The starting design was a 124-residue nanobody against a DUF4440 domain-containing protein from Acidobacteriota.

Target sequence: MGNEIEQELSELAADWAAAMVANDAERIGGVMADEWVMVSDRGIASKEYLLELIRSGELTHSRFEAVSDLRIMVYGESAVLTARVENTAHFRGQAFKADEWTTDHFVKRDGRWVCVLSQITAALNESRGE

Starting nanobody: QVQLVESGGGLVQTGDSLRLSCAASGRTSIIFEMGWFRQAPGKERELVAAIGSIGGSTYYADFAKGRFTISRDNAKNMLYLRMSSLKPEDTAVYYCAAAISFIGRPYGEDPDYWGQGTQVTVSS

Co-folded model of the target and the binder:
């Protein structure tokens, strides 16, 4: 709603998405806690794994867009953000399109919100099938 | 930039057990999944088992189910294959393999790195 924390988190999420499409590993990593992981149907990927692939150019994103409203729930010094995200990743010259409900868990540390977990759930039947 | 070295092969009897090991070194932070393949004389290389990254699930070829167990020690960058109830048809060179791709691919497809292989021979 209109509170300052929700606006701050909404802006942080937008900045993070922009960093993904800019393929800027430092900006992407700046949002993530050291212990951040991504959980998906493929398992658990670490911050180091993801950022090393982005830094080397082996993994890039050409699209990373929220296609739903951003749902924000704040619980003291933690917050859960959920949106439906469409993205296009490129790995070894192949494009991979995804349509996913993404949930990001943020905690406030030293006056900053950092993401500790991203959970990915594939959206409807025309999402990534491979 | 990733090196894989297998060990633990050898000559065993039908019904024996054997544990293969694979040490990974170099750029190990980009390894998403690891697996074991085998190649018998005159046959094509085939997947035996695969295991994902952190907390990863396992996959076994039908011939390996119930007899072979894959495991991974991330702290030591080691991959293992415990083989039990061995049969002469398990005779093959066994290869450790690793893949960096997590996107849209079944386990065991298109490995990026291969070891040199270790011979397993099962006599009747």
């Amino acid at each position: 709603m209109g509170n300052e924390i929700e606006q701050e988190l909404s802006e942080l999420a937008a900045d993070w998405a922009a960093a993904m499409v800019a393929n800027d590993a430092e900006r992407i990593g700046g949002v993530m806690a050291d212990e951040w992981v991504m959980v998906s149907d493929r398992g658990i990927a670490s911050k180091e794994y993801l950022l090393e692939l982005i830094r080397s150019g082996e993994l890039t994103h050409s699209r990373f867009e929220a296609v739903s409203d951003l749902r924000i729930m704040v619980y003291g010094e933690s917050a859960v953000l959920t949106a439906r995200v469409e993205n296009t990743a490129h790995f070894r010259g192949q494009a991979f399109k995804a349509d996913e409900w993404t949930t990001d868990h943020f905690v406030k540390r030293d006056g900053r919100w950092v993401c500790v977990l991203s959970q990915i759930t594939a959206a409807l039947n025309e999402s990534r099938g491979e | 930039q990733v090196q894989l070295v297998e060990s633990g092969g050898g000559l065993v009897q039908t019904g024996d057990s054997l544990r293969l090991s694979c040490a990974a070194s170099g750029r190990t932070s980009i390894i998403f999944e690891m697996g074991w393949f085998r190649q018998a004389p005159g046959k094509e290389r085939e997947l035996v088992a695969a295991i994902g990254s952190i907390g990863g699930s396992t996959y076994y070829a039908d011939f390996a189910k119930g007899r072979f167990t894959i495991s991974r020690d991330n702290a030591k960058n080691m991959l293992y294959l415990r083989m039990s109830s061995l049969k002469p048809e398990d005779t093959a060179v066994y290869y450790c393999a690793a893949a960096i791709s997590f996107i849209g691919r079944p386990y065991g497809e298109d490995p990026d790195y291969w070891g040199q292989g270790t011979q397993v021979t099962v006599s009747s």

Residues are numbered sequentially along each chain, not by an antibody scheme. Every structure here, and every gain, loss or tie in binding, was computed rather than measured.

CDR1 lay against a target helix and its surroundings. Its Arg27 formed salt bridges with the target's Glu52 and Glu58, Ile30 packed on Glu52 and Leu53, Phe32 rested on Arg42, Ala45 and Tyr49, and Glu33 paired with Arg42. In CDR2, Ile54 covered the target's strand residues Ile44 and Ser46. CDR3 residues 100 to 103 met a largely hydrophobic patch of target Met38, Tyr49, Leu59, Phe91 and Phe96, while the binder's Asp112 paired with target Arg92. This design served as the first lead.

## Design 1: position 107

Tyr107→Ser left predicted binding unchanged. This CDR3 tyrosine only grazed the target's Arg42, and serine did the same, so the aromatic ring seemed to contribute little. The starting design remained the current lead.

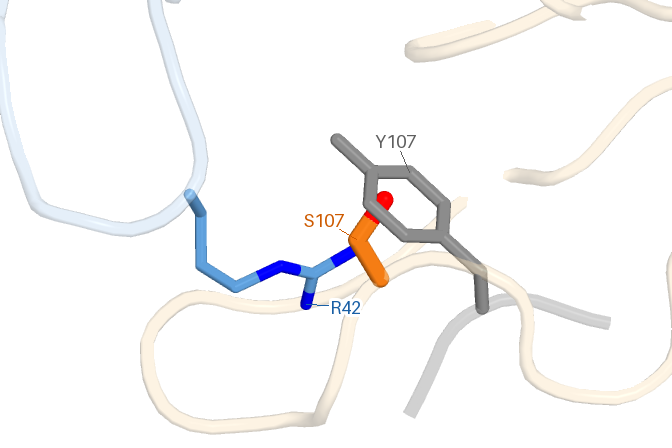
Tyr107→Ser beside target Arg42, with the old side chain in gray, the new one in orange and target residues in blue. These views use one predicted model apiece and draw its polar contacts as dashes; a bond that most other predictions lack is treated as absent in the text.

## Design 2: position 30

Ile30→Arg reduced predicted binding and was not kept. The arginine still lay against target Glu52 but gave up isoleucine's packing on Leu53. It formed a salt bridge with target Glu58, while the binder's Arg27 lost its own. The design probably sacrificed a hydrophobic contact merely to hand a charge pair from one arginine to another.

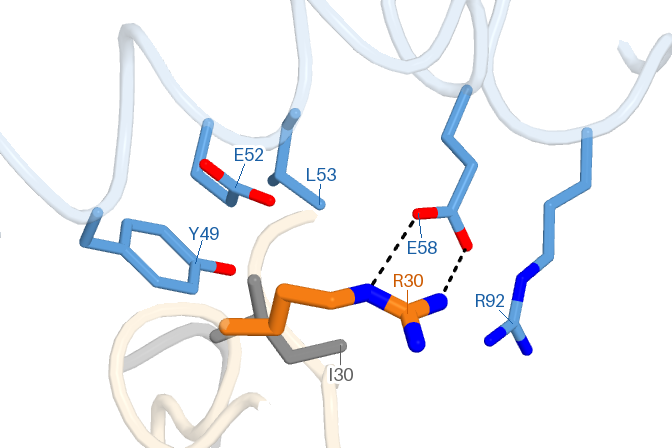
Ile30→Arg with target Tyr49, Glu52, Leu53, Glu58 and Arg92.

## Design 3: position 27

With Arg27→Pro, the nanobody was expected to be a much weaker binder, and the model could not place it reliably. Proline cannot reproduce arginine's salt bridges to target Glu52 and Glu58, and it also restricts the backbone. Either effect could have unsettled CDR1, and the current lead stood.

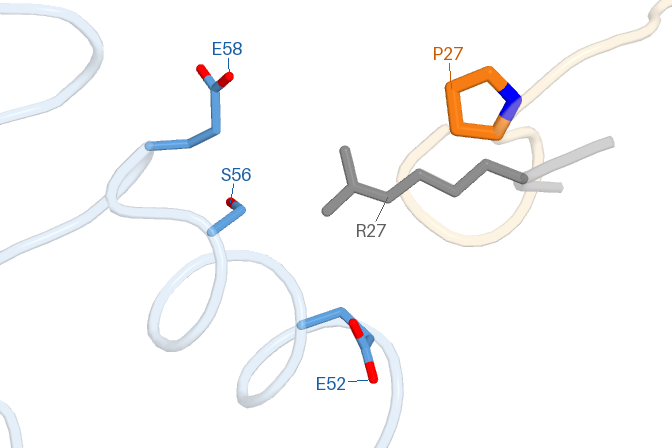
Arg27→Pro near target Glu52, Ser56 and Glu58.

## Design 4: position 100

Predicted binding was essentially unchanged by Ile100→Leu, which was not adopted. Leucine lost isoleucine's packing on target Phe91 but kept the backbone hydrogen bond to Tyr49. That bond may matter more at this CDR3 position than the exact branching of the side chain.

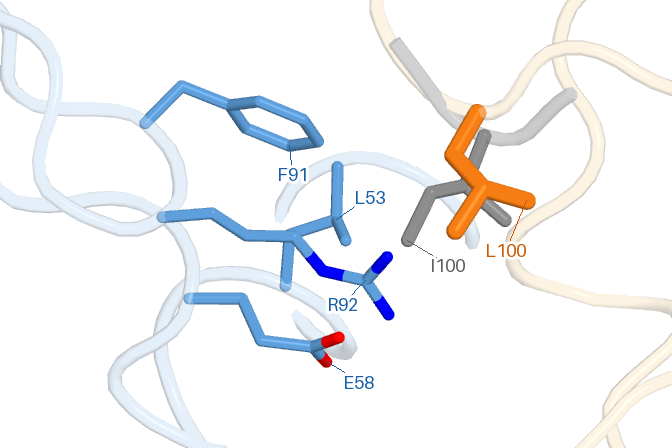
Ile100→Leu among target Leu53, Glu58, Phe91 and Arg92.

## Design 5: positions 27, 30 and 102

Arg27→Leu + Ile30→Gly + Phe102→Trp sharply reduced predicted binding, leaving no trustworthy docking arrangement. The set removed the charge facing target Glu52 and Glu58, stripped the side chain that touched Leu53, and enlarged the ring beside Met38, Tyr49 and Leu59. No single substitution could be blamed, and none was retained.

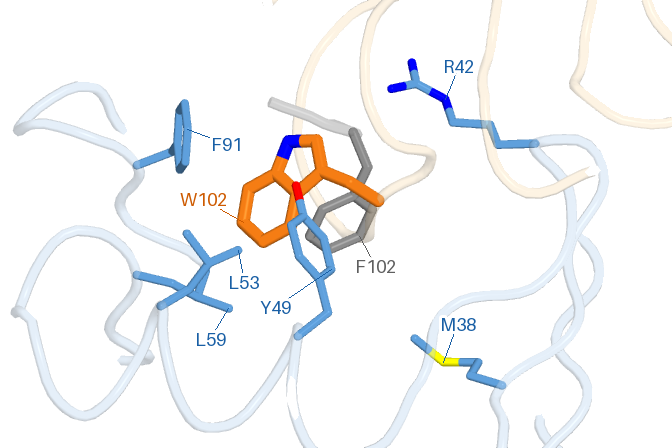
Phe102→Trp with target Met38, Arg42, Tyr49, Leu53, Leu59 and Phe91.

## Design 6: position 101

Ser101→His made no appreciable difference to predicted binding. Serine had sat against target Phe91, whereas histidine hydrogen-bonded to Arg42 and, through the backbone, to Tyr49. The new polar contacts may simply have offset the lost packing. The current lead kept its serine.

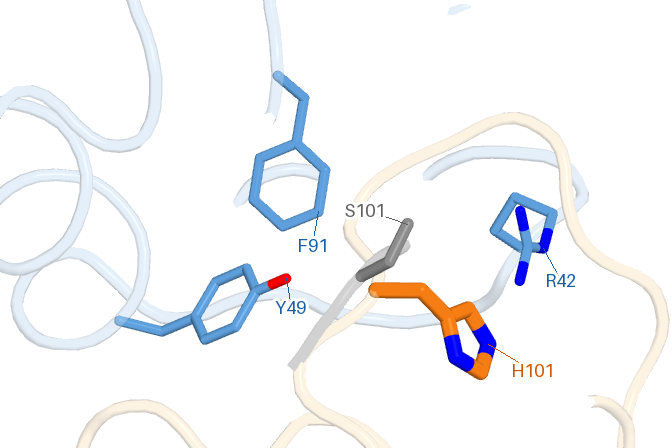
Ser101→His beside target Arg42, Tyr49 and Phe91.

## Design 7: positions 30, 102 and 103

Ile30→Val + Phe102→Trp + Ile103→Arg was expected to bind about as well as the current lead, and did not replace it. Valine preserved the packing on target Glu52 and Leu53. Tryptophan kept target Tyr49 and Leu59, trading Met38 for Leu50 and Phe91. Arginine left target Phe96 for a salt bridge with target Glu100. Since tryptophan could be accommodated here, the CDR1 substitutions became the likelier cause of the loss in design 5.

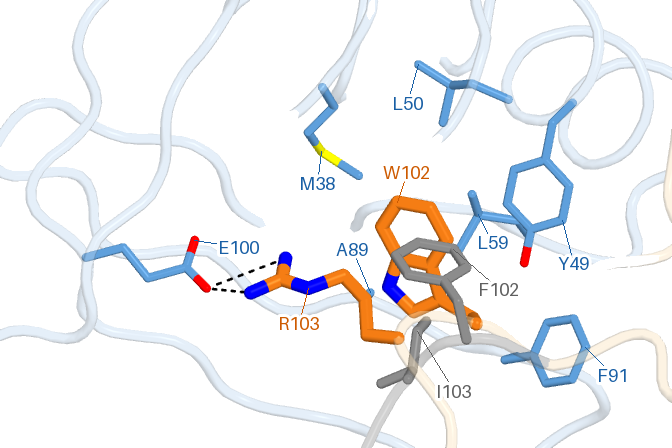
Phe102→Trp + Ile103→Arg with target Met38, Tyr49, Leu50, Leu59, Phe91 and Glu100.

## Design 8: positions 102, 103 and 105

Phe102→Pro + Ile103→Thr + Arg105→Lys improved predicted binding, and all three were carried into the current lead. Proline retained target Tyr49 and Leu59 and touched Phe91 instead of Met38. Threonine still packed on target Phe96, while lysine only brushed Arg42, where arginine had made a backbone hydrogen bond. These contacts did not explain the gain. Proline may have stiffened CDR3 in a useful shape, but its effect was not isolated.

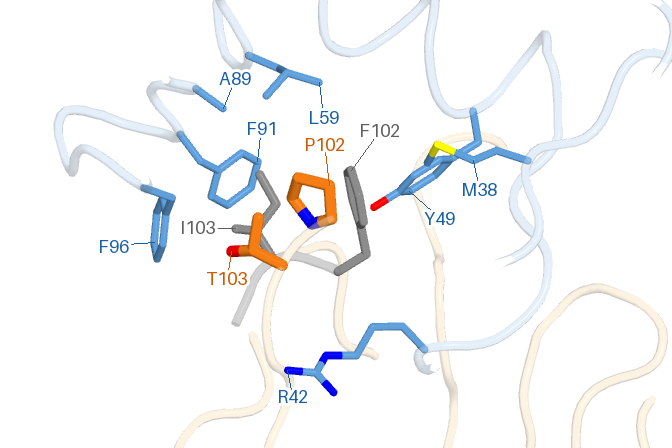
Phe102→Pro + Ile103→Thr among target Met38, Arg42, Tyr49, Leu59, Phe91 and Phe96.

## Design 9: position 32

Phe32→Leu gave a stronger predicted binder, which became the current lead. Leucine packed on the same target residues as phenylalanine: Arg42, Ala45 and Tyr49. The binder's Glu33 regained its salt bridge with Arg42, which had been missing in design 8. Target Arg92 also changed partners, leaving the binder's Ile100 and Asp112 for hydrogen bonds with Gln1 and Tyr113. The smaller hydrophobic side chain plausibly let its neighbors settle better.

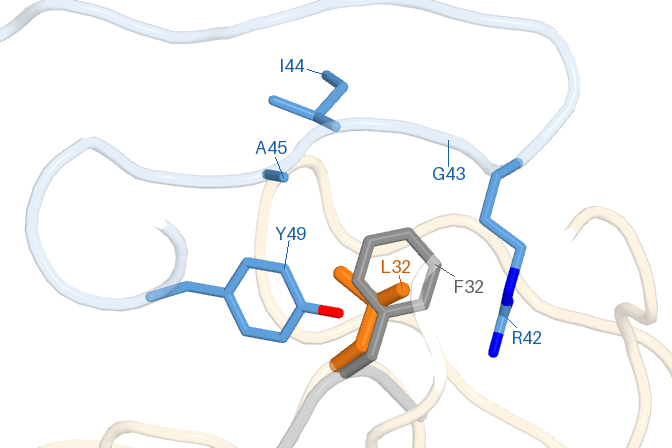
Phe32→Leu against target Arg42, Gly43, Ile44, Ala45 and Tyr49.

## Design 10: position 52

After Gly52→Asn, predicted binding stayed level, so the glycine was kept. This CDR2 position had made no consistent contact, and asparagine came only within grazing distance of target Arg42 and Gly43. The hydrogen bond from binder Gln1 to target Arg92 disappeared at no evident cost.

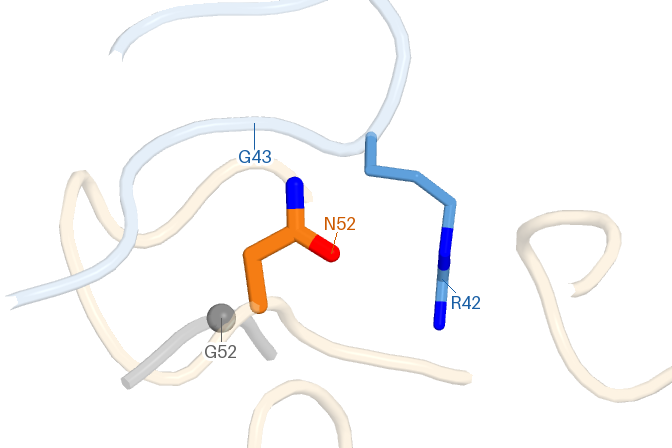
Gly52→Asn near target Arg42 and Gly43.

## Design 11: positions 30, 32 and 102

Predicted binding was greatly reduced by Ile30→Met + Leu32→Tyr + Pro102→Phe, and the modelled placement became unreliable. The set altered the contact with target Leu53, returned an aromatic ring to the site beside Arg42 and Tyr49, and removed the proline on Leu59 and Phe91. Crowding was a possible cause, though phenylalanine at 102 had docked in the starting design. The current lead was unaffected.

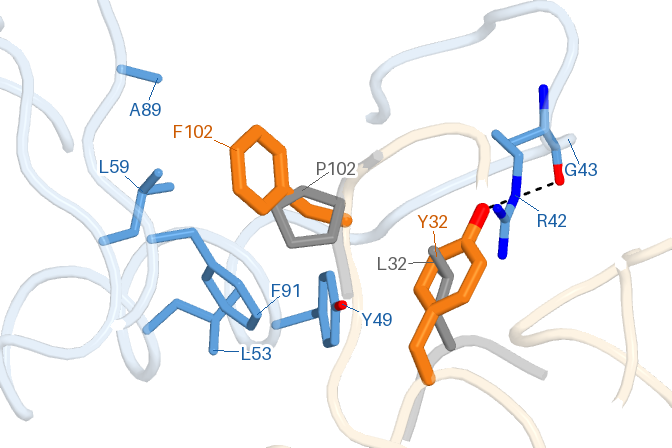
Leu32→Tyr + Pro102→Phe with target Arg42, Gly43, Tyr49, Leu53, Leu59 and Phe91.

## Design 12: position 54

Ile54→Val improved predicted binding and joined the current lead. Valine stayed on target Ile44 and Ser46 but no longer reached Ala45, which isoleucine had touched in the preceding lead. The shorter branched side chain may have fitted this strand more comfortably, although the contacts alone offered no clear reason for a gain.

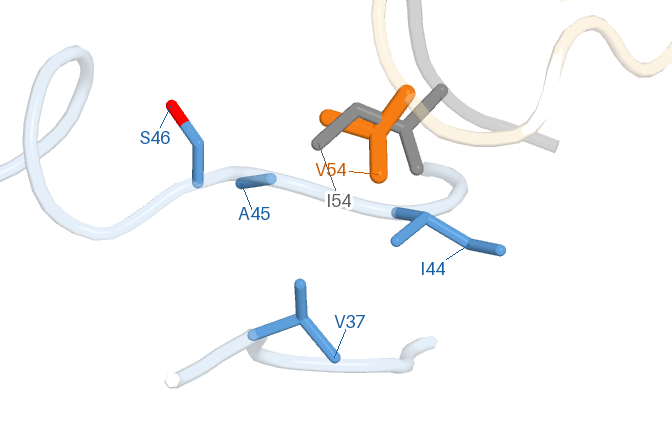
Ile54→Val over target Val37, Ile44, Ala45 and Ser46.

## Design 13: positions 101, 103 and 106

Ser101→Gly + Thr103→Arg + Pro106→Trp produced a far weaker predicted binder and was dropped. In the current lead, Ser101 and Thr103 made backbone hydrogen bonds to target Arg42 and packed on Phe91 and Phe96, respectively. Their replacements lost those bonds and only skimmed the aromatic rings. Tryptophan, like Pro106, hardly engaged the target, and the binder's Leu32 lost its packing on Arg42. Adding a glycine while removing a proline may have loosened CDR3, but the three effects could not be separated.

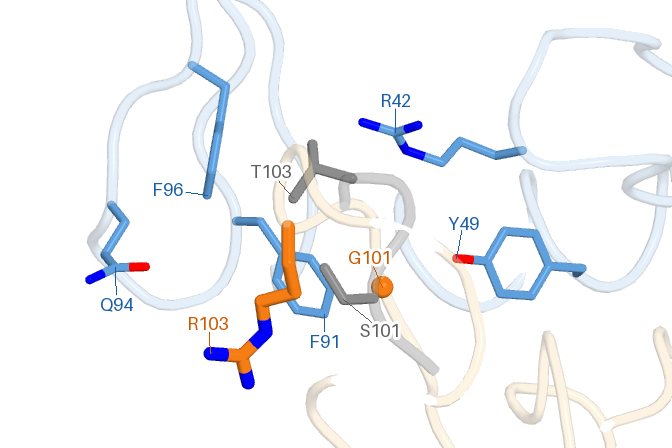
Thr103→Arg + Ser101→Gly with target Arg42, Tyr49, Phe91, Gln94 and Phe96.

## Design 14: position 31

Ile31→Tyr caused a large reduction in predicted binding, with no dependable model of the complex. Isoleucine had made only glancing contact with target Tyr49, so lost packing was an unlikely explanation. Tyrosine may have been too bulky beside the target helix, or may have reshaped CDR1. Ile31 stayed.

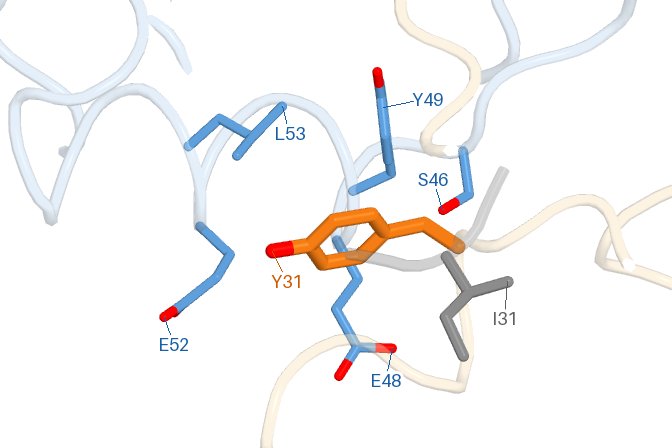
Ile31→Tyr, laid onto the earlier design's pose, near target Ser46, Glu48, Tyr49, Glu52 and Leu53.

## Design 15: position 32

The Leu32→Arg design was expected to be a weaker binder than the current lead and was set aside. Arginine touched target Arg42 and Tyr49 but not Ala45. Arg42 lost both its salt bridge with binder Glu33 and its backbone hydrogen bond with binder Ser101, probably disturbed by the added positive charge. Extra packing by the binder's Ile100 and Pro102 did not compensate, nor did relief of a like-charge approach between binder Arg27 and target Arg92.

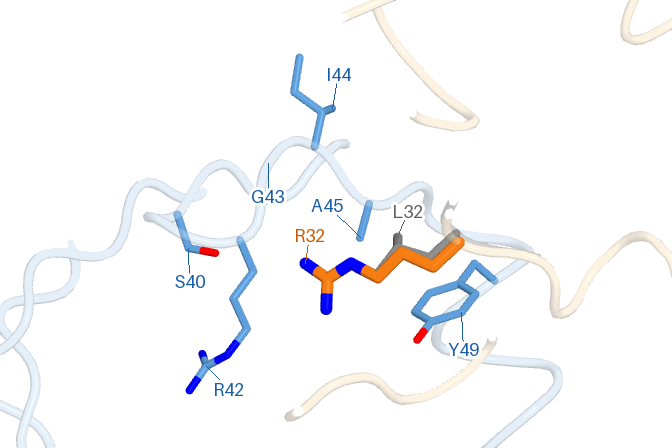
Leu32→Arg among target Ser40, Arg42, Gly43, Ile44, Ala45 and Tyr49.

## Design 16: position 102

Pro102→Ser reduced predicted binding by a wide margin and was not kept. Serine exchanged proline's packing on target Phe91 for a backbone hydrogen bond to Tyr49. Target Arg42 lost its backbone hydrogen bond with binder Thr103 and gained one with Lys105, suggesting that the loop had shifted. Serine probably supplied neither the nonpolar surface shared by proline, phenylalanine and tryptophan nor proline's rigidity.

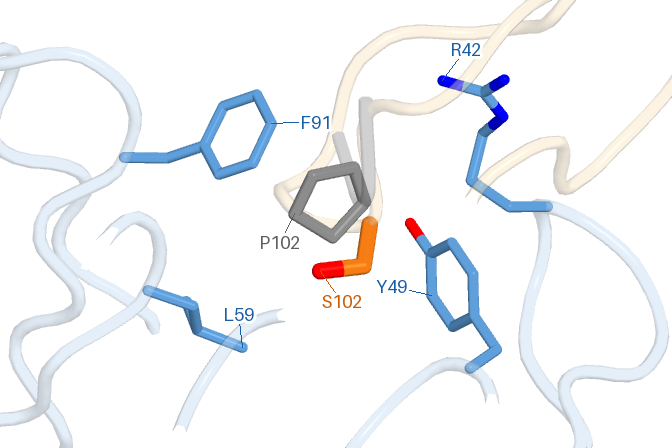
Pro102→Ser with target Arg42, Tyr49, Leu59 and Phe91.

## What the predictions favor

Design 12 was the best overall, carrying Phe32→Leu + Ile54→Val + Phe102→Pro + Ile103→Thr + Arg105→Lys. Its interface was modelled with confidence, and it was expected to be a much stronger binder than the starting design.

Final nanobody: QVQLVESGGGLVQTGDSLRLSCAASGRTSIILEMGWFRQAPGKERELVAAIGSVGGSTYYADFAKGRFTISRDNAKNMLYLRMSSLKPEDTAVYYCAAAISPTGKPYGEDPDYWGQGTQVTVSS

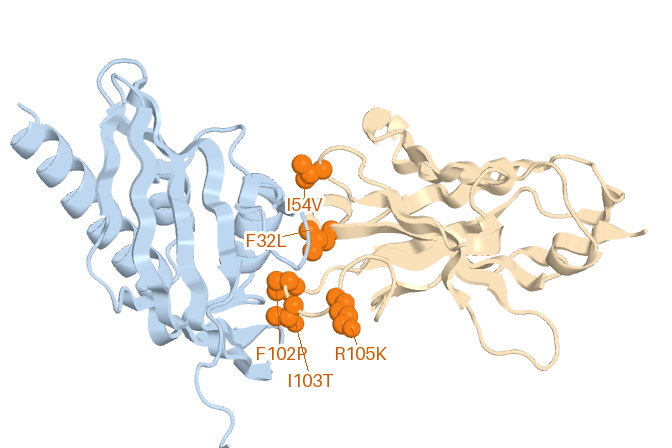
The whole final complex, with the target in pale blue, the binder in pale orange and side chains that differ from the start as orange spheres.

In CDR1, the predictions favored arginine at 27 facing target Glu52 and Glu58, a branched hydrophobic residue at 30 on Leu53, leucine at 32 against Ala45 and Tyr49, and glutamate at 33 paired with Arg42. In CDR2, they preferred valine to isoleucine at 54 on the target strand.

In CDR3, they favored a nonpolar residue at 102, with proline on target Phe91 in the best design. Around it, Ser101 and Thr103 packed on the target's Phe91 and Phe96 and made backbone hydrogen bonds to Arg42, while Ile100 made one to Tyr49. Binder positions 52 and 107 were indifferent to the substitutions tried.

The predictions argued against losing the binder's Arg27, placing arginine at 30 or 32, tyrosine at 31 or serine at 102, and possibly against loosening CDR3. Overall, they favored compact hydrophobic side chains that left the target's Arg42 free to make its polar contacts.